Variants of a minibinder against a Photobacterium phosphohistidine phosphatase

Our starting design was an 83-residue helical minibinder, modelled against the strands and neighbouring loops of a phosphohistidine phosphatase from Photobacterium.

The binder began as: QRKMTKKEVKKAMRDVFGEENQKYQSPEELMALVATEEARKAFAAKLYEKFLKRYPDNKEGADAHMPGLLKFLARLHEADYGR

The target, possibly one domain of the full protein, was: MKLLYIVRHAKSSWDDPELDDHDRPLNERGLKNAAEMASRFAAWQALPQRILCSTAERAFQTAQFFEQALHPHPTELATTVGLYTDSAHEVVSIIQSVPDEVERLMVVCHNPAINDLVVRLGLKTDNVPTCGLVVFAIEAETWELFGPENCQLLYFDYPKRLAH

The two are predicted to dock like this:
Amino acid sequence: MKLLYIVRHAKSSWDDPELDDHDRPLNERGLKNAAEMASRFAAWQALPQRILCSTAERAFQTAQFFEQALHPHPTELATTVGLYTDSAHEVVSIIQSVPDEVERLMVVCHNPAINDLVVRLGLKTDNVPTCGLVVFAIEAETWELFGPENCQLLYFDYPKRLAH
Amino acid sequence: QRKMTKKEVKKAMRDVFGEENQKYQSPEELMALVATEEARKAFAAKLYEKFLKRYPDNKEGADAHMPGLLKFLARLHEADYGR
């Protein structure tokens, strides 16, 4: 059994018009929400062994909040351009290529790919908010077999979930 | 309602499980549902009843699915999920 933690990057800034989209950092709200969500997540027992994120600055910054909050739990943070995509199929292909010794994997990437993916995997939602977290149990021995038919939705959290 | 295949029953049971766990469920709540054999049986029975309410003509398929569901819930407990 494998665990998959899917994170939409925190809220990004539009303040610098000279930056390309790829290089846009988190804004002040995004920094606050990333810190809060990472702190909430770090209280879990089953924590990721690897965090794989998009190369986009906003995704990398979000992933760094999670990595830092998990310390001293050993977690490897890596980036891939393949997660800088709108395609849920490309996200699935990246996950399916993860080495099988990784049993607990976090991915940090973007909408609309995340919305399309999590709905296929069994989450009933209109939208995953920025810094939203979706957790699945994967009933497979290898990541190559990852797909909708072997996913079980365990948890869905986001910055405003507890604010009523 | 026509009789469902084993694959269709499995998919429908995943949907019922995910619906039960979606929104406002903490990791601690899920871990409590799988912490003991008695808790797992009670949770599986709840999912079984929700499935049959939706698919009343598929008791045989639901009965056949229950051993695998209990095994899955035990593996969630062993994985230390949410503790």

The binder's first helix ran along target residues Q152, L153 and L154. Its second helix met target W44 and Y155, and its fourth covered target M1, A137 and E139. Every complex here was computed, and every binding outcome is a prediction rather than a measurement. Each step was compared with the best design so far, which we will call the baseline.

We begin with Q22M, in the first helix, where the glutamine rested against target L123 and L153. The substitution sharply reduced predicted affinity. The variant had no reliable pose, so its contacts could not tell us why a methionine beside two leucines fared so poorly.

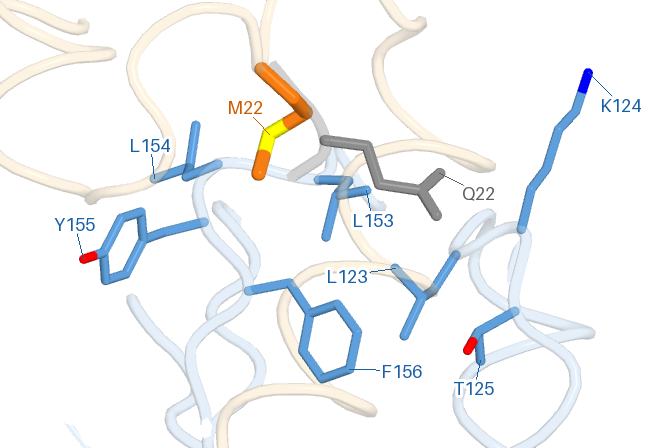
Q22M laid onto the earlier pose near target L123 and L153, with the old side chain gray, the new one orange and target residues blue. Here and below, any dashes link polar atoms that lie close in one sampled model; some don't hold up in repeat predictions, and the text doesn't count them.

Next came L76T, in the fourth helix, where the leucine lay against target M1 and L154. Modelled binding was severely impaired. Threonine held no consistent contact, and the binder took a different pose. A short, polar side chain probably could not bridge those two hydrophobic residues.

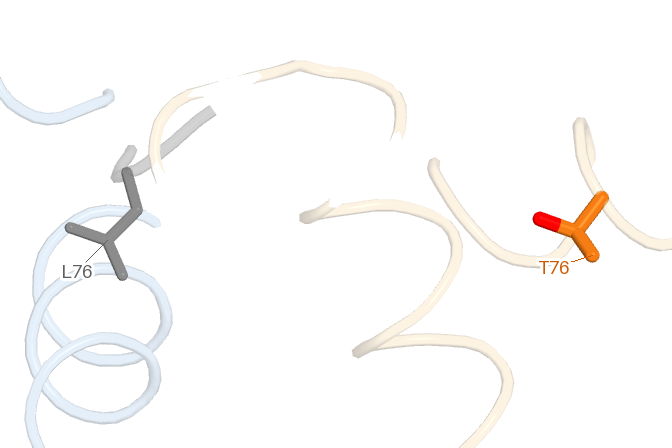
L76T, with the old binder laid onto the new pose and no target residue near enough to draw.

Near the end of that helix, D80P replaced an aspartate that grazed target Q45 and A46. This seemed not to matter for predicted binding. Proline settled against A46, and two salt bridges appeared elsewhere, while binder Q22 lost target L153. Proline usually disrupts helices, but perhaps cost little so close to the end.

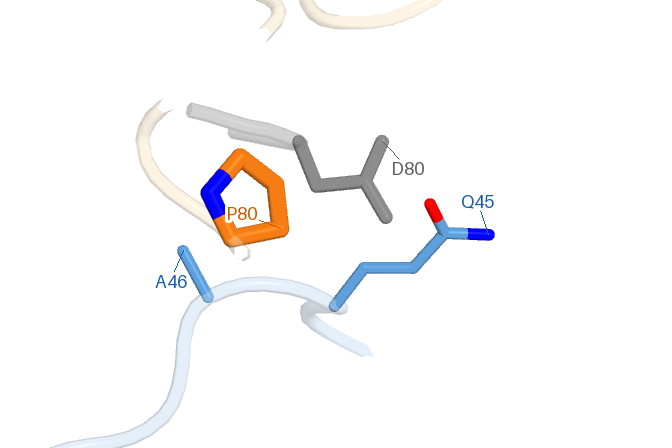
D80P beside target Q45 and A46.

F72I, also in the fourth helix, replaced a ring that contacted target M1, A137, E139 and Q152. According to the structural model, it greatly decreased binding. Isoleucine only brushed M1 and E139, and the pose shifted. It apparently lacked the reach to cover this patch, despite being hydrophobic.

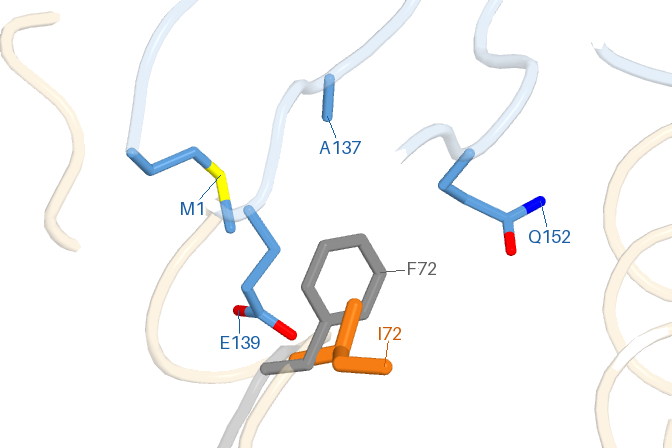
F72I among target M1, A137, E139 and Q152.

Back in the first helix, R14V removed an arginine that lay along target E149 and Q152 and hydrogen-bonded to the E149 backbone. The substitution strongly reduced computed affinity, and the binder could not be placed with confidence. Valine may have been too nonpolar for these neighbours, or its branching may have strained the helix.

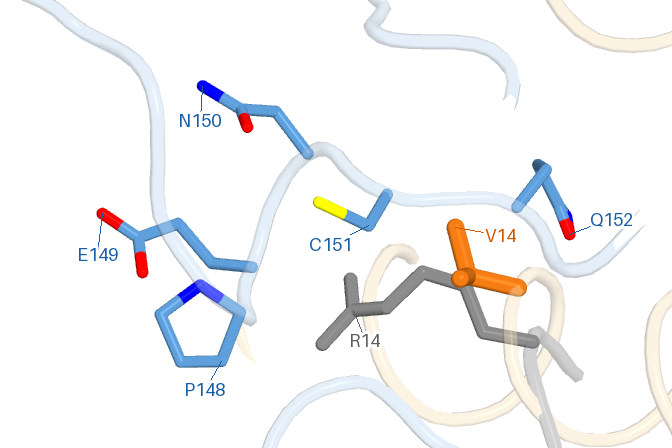
R14V near target E149, C151 and Q152.

Still on the starting design, Y24L changed a tyrosine in the loop after the first helix that scarcely reached target R161. Predicted binding was greatly improved, and this became the baseline. Leucine nestled against target Y155, and its backbone hydrogen-bonded to R161. Binder S26 gained a backbone hydrogen bond to Y155, and binder R75 a salt bridge to target E141. The smaller side chain likely let the whole loop sit closer.

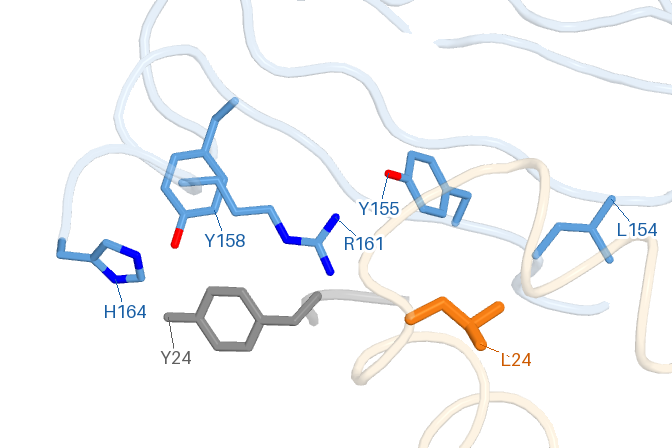
Y24L beside target Y155 and R161.

The next step, Y81F, removed the hydroxyl from a fourth-helix tyrosine that now only skimmed target Q45. It seemed to make no difference to modelled binding and was not kept. Phenylalanine contacted target L3, W44 and A46, so the added packing alone was no guide to the outcome.

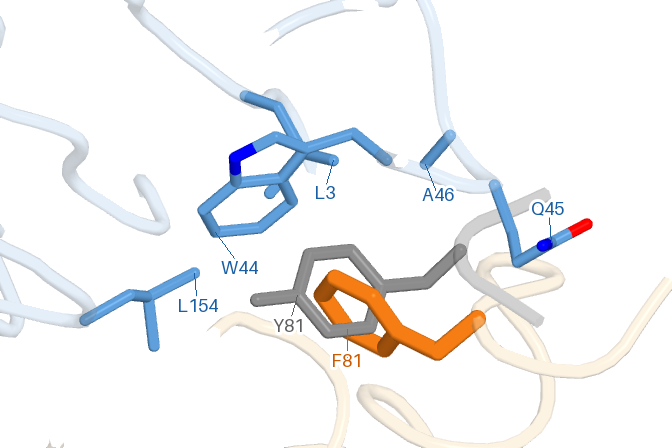
Y81F among target L3, W44, Q45 and A46.

S26W changed the loop serine whose backbone bonded to target Y155. In the model, it decreased binding drastically, leaving no dependable pose. A plausible reading is that the loop lay too close to the target to accommodate tryptophan.

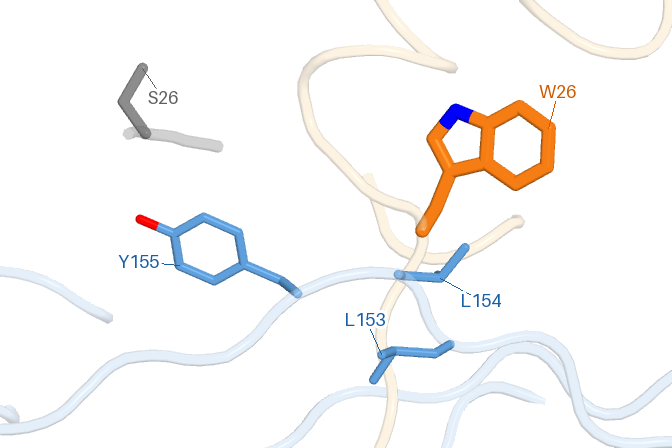
S26W laid onto the earlier pose beside target L153, L154 and Y155.

F72K put a positive charge in place of the ring covering target M1, A137, E139 and Q152. The substitution reduced predicted affinity. Lysine formed a salt bridge with E139 and a hydrogen bond with Q152, but gave up M1 and A137, and contacts elsewhere rearranged. The new polar bonds apparently did not repay the loss of a broad, flat surface.

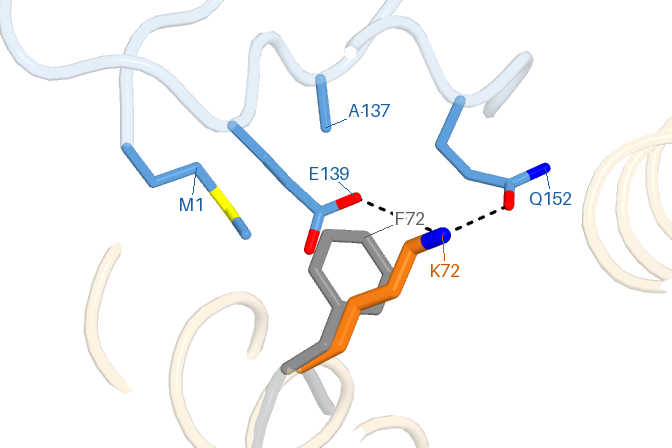
F72K among target M1, A137, E139 and Q152.

A79V enlarged a fourth-helix alanine that lightly touched target M1. Computed binding was badly impaired. Valine made only glancing contact with target M1 and L3, while the pose shifted and the first helix lost contacts with target L123, K124 and Q152. Extra bulk here may have levered the other side of the interface out of place.

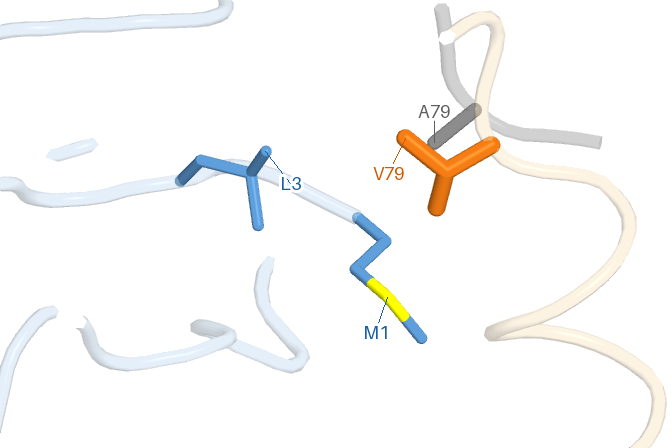
A79V beside target M1 and L3.

In the first helix, F17M replaced a ring lying on target Q152 and L154. This seemed to help predicted binding, and it joined Y24L in the baseline. Methionine kept only the Q152 contact, but the backbone of binder R14 gained a hydrogen bond to that same residue. Perhaps the flexible side chain let the helix seat better.

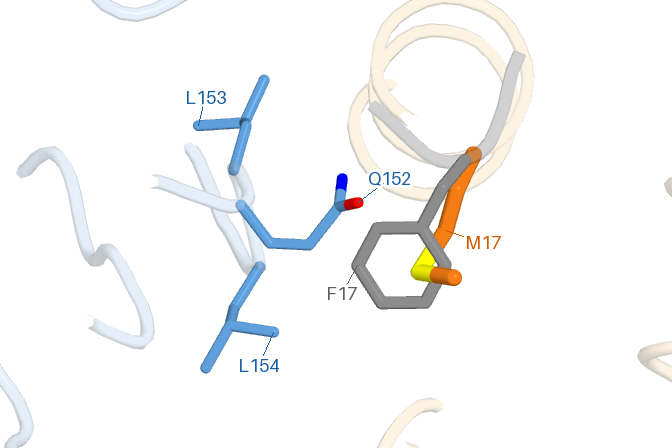
F17M against target Q152, L153 and L154.

On this baseline came Q22M again, with the glutamine now touching target L123, K124 and L153 and bonding to the K124 backbone. According to the model, binding was essentially unaffected, and glutamine stayed. Methionine lost the hydrogen bond but lay against target L123, L153 and F156. The two intervening mutations may have steadied the interface enough to absorb a change that the starting design could not.

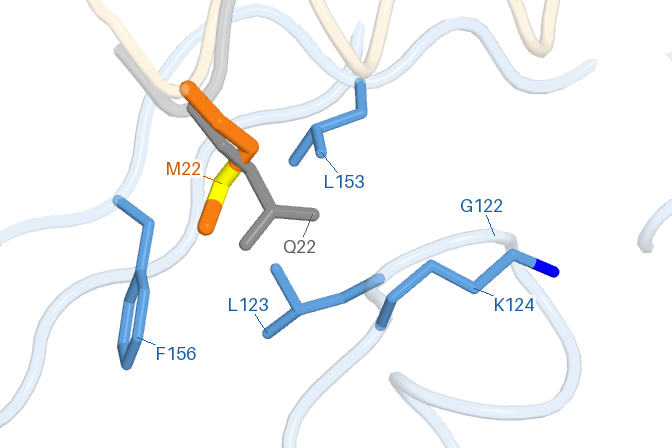
Q22M among target L123, K124, L153 and F156.

R14S shortened the arginine that contacted target E149 and Q152 and now bonded to the backbones of target E149 and C151. The substitution was neutral for predicted affinity and was set aside. Serine kept its backbone hydrogen bond to Q152 and added one from its side chain. That may have compensated in a way valine could not, although valine was tried on a different baseline.

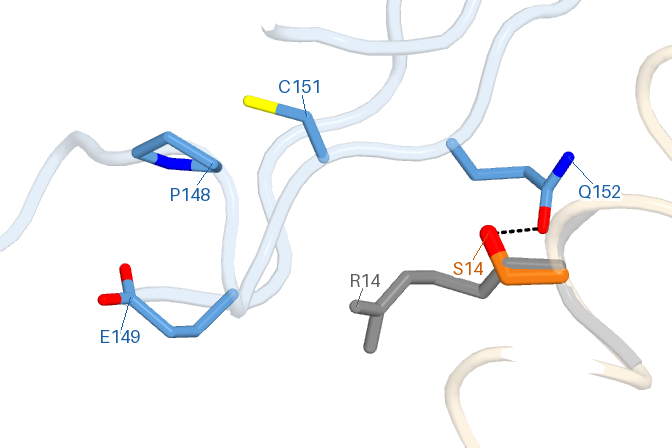
R14S near target E149, C151 and Q152.

D80L returned to the aspartate at the fringe of target Q45 and A46. Modelled binding was improved, and the mutation was carried forward. Leucine itself only grazed those residues and target L3 and W44. However, binder A79 now pressed against target M1 and L3, and the backbone of binder Y81 bonded to Q45, though binder P27 lost target Y155. Since proline had also removed the charge without benefit, the gain probably came from better seating of the helix end.

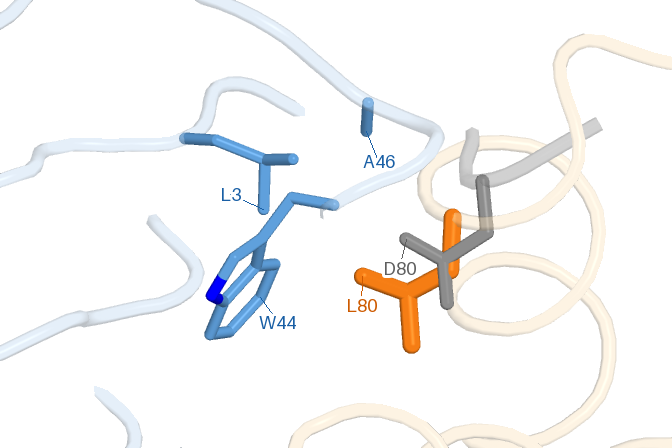
D80L near target L3, W44 and A46.

In the second helix, P27V replaced a proline resting on target W44. It seemed not to matter for computed binding, and proline remained. Valine touched target A43 as well, and binder L80 closed on W44, but binder Q25 and Y81 lost backbone hydrogen bonds to the target. The gains and losses may have cancelled.

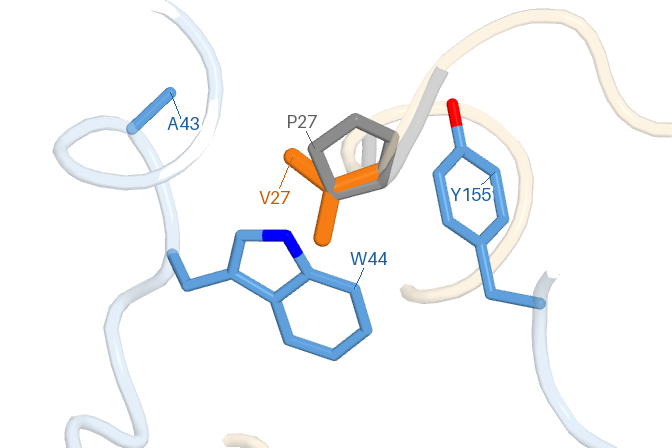
P27V beside target A43, W44 and Y155.

F72R exchanged the ring over target M1, A137, E139 and Q152 for arginine. The model left binding about where it was, and the baseline stood. Arginine lay against E139 and formed a salt bridge with it. Its longer, flat-ended side chain might suit this spot better than lysine, but the baseline had also changed, and the contacts did not settle the question.

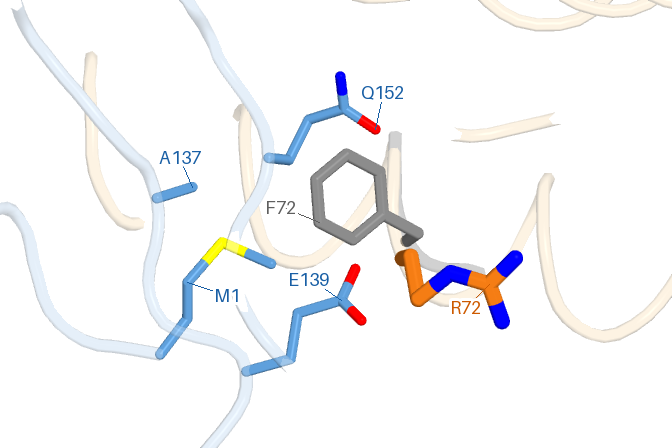
F72R among target M1, A137, E139 and Q152.

R14S was then tried with D80L present, where the arginine still touched target E149 and Q152 and bonded to the E149 backbone. The substitution was again neutral for expected affinity and was not adopted. Serine bonded to Q152 through both backbone and side chain, suggesting once more that a small polar residue could suffice.

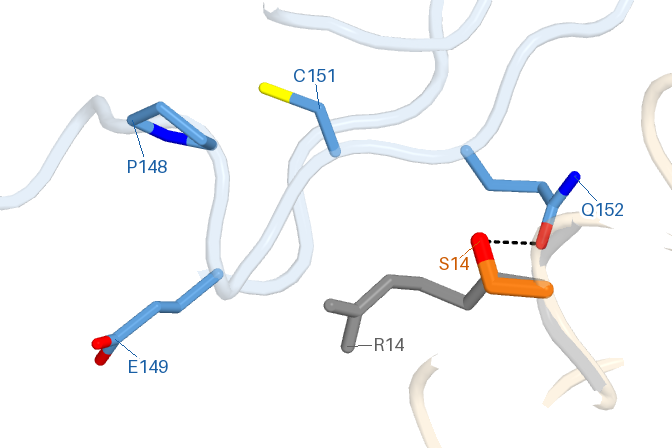
R14S beside target E149 and Q152.

G18A added a methyl group to a first-helix glycine in faint contact with target Q152 and L153. Predicted binding was preserved, and the baseline did not change. Alanine met L153, and binder D15 gained a salt bridge with target K124. There appeared to be room for a methyl group, but little reward for it.

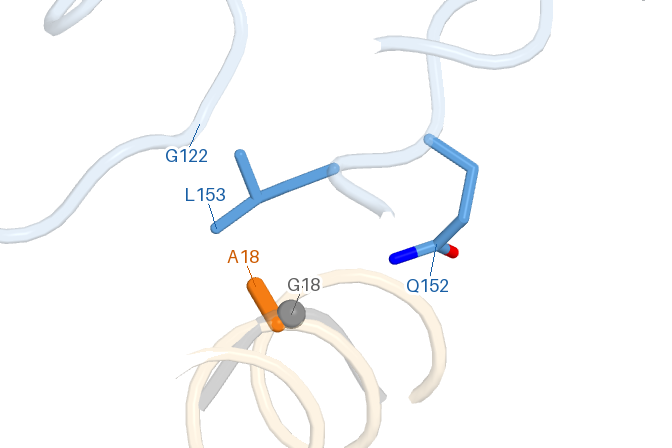
G18A near target G122, Q152 and L153.

The best design overall was therefore F17M+Y24L+D80L, with a confidently modelled interface and predicted binding far better than that of the start.

Its sequence was: QRKMTKKEVKKAMRDVMGEENQKLQSPEELMALVATEEARKAFAAKLYEKFLKRYPDNKEGADAHMPGLLKFLARLHEALYGR

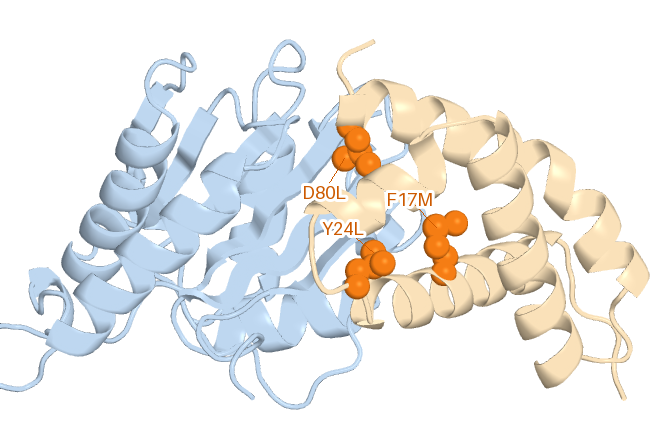
The final complex, with the target pale blue, the binder pale orange and the side chains that differ from the start as orange spheres.

So what does this target want from a binder? The predictions favored leucine at binder position 24, with the surrounding loop hydrogen-bonded through its backbone to target Y155 and R161. They favored methionine at 17 against target Q152. In the fourth helix, they favored leucine at 76 across target M1 and L154, leucine at 80, and phenylalanine at 72 over target M1, A137 and E139, where only arginine held level, on a later baseline.

Along the binder's first helix, position 14 did best with a side chain able to hydrogen-bond, either arginine or, in the later designs, serine, and glutamine was the safer choice at 22. The predictions argued against tryptophan at 26, lysine or isoleucine at 72, threonine at 76, and valine at 14 or 79. Extra packing at binder positions 18, 27 and 81 earned nothing by itself, whereas each favored mutation came with a new hydrogen bond from the binder's backbone to the target.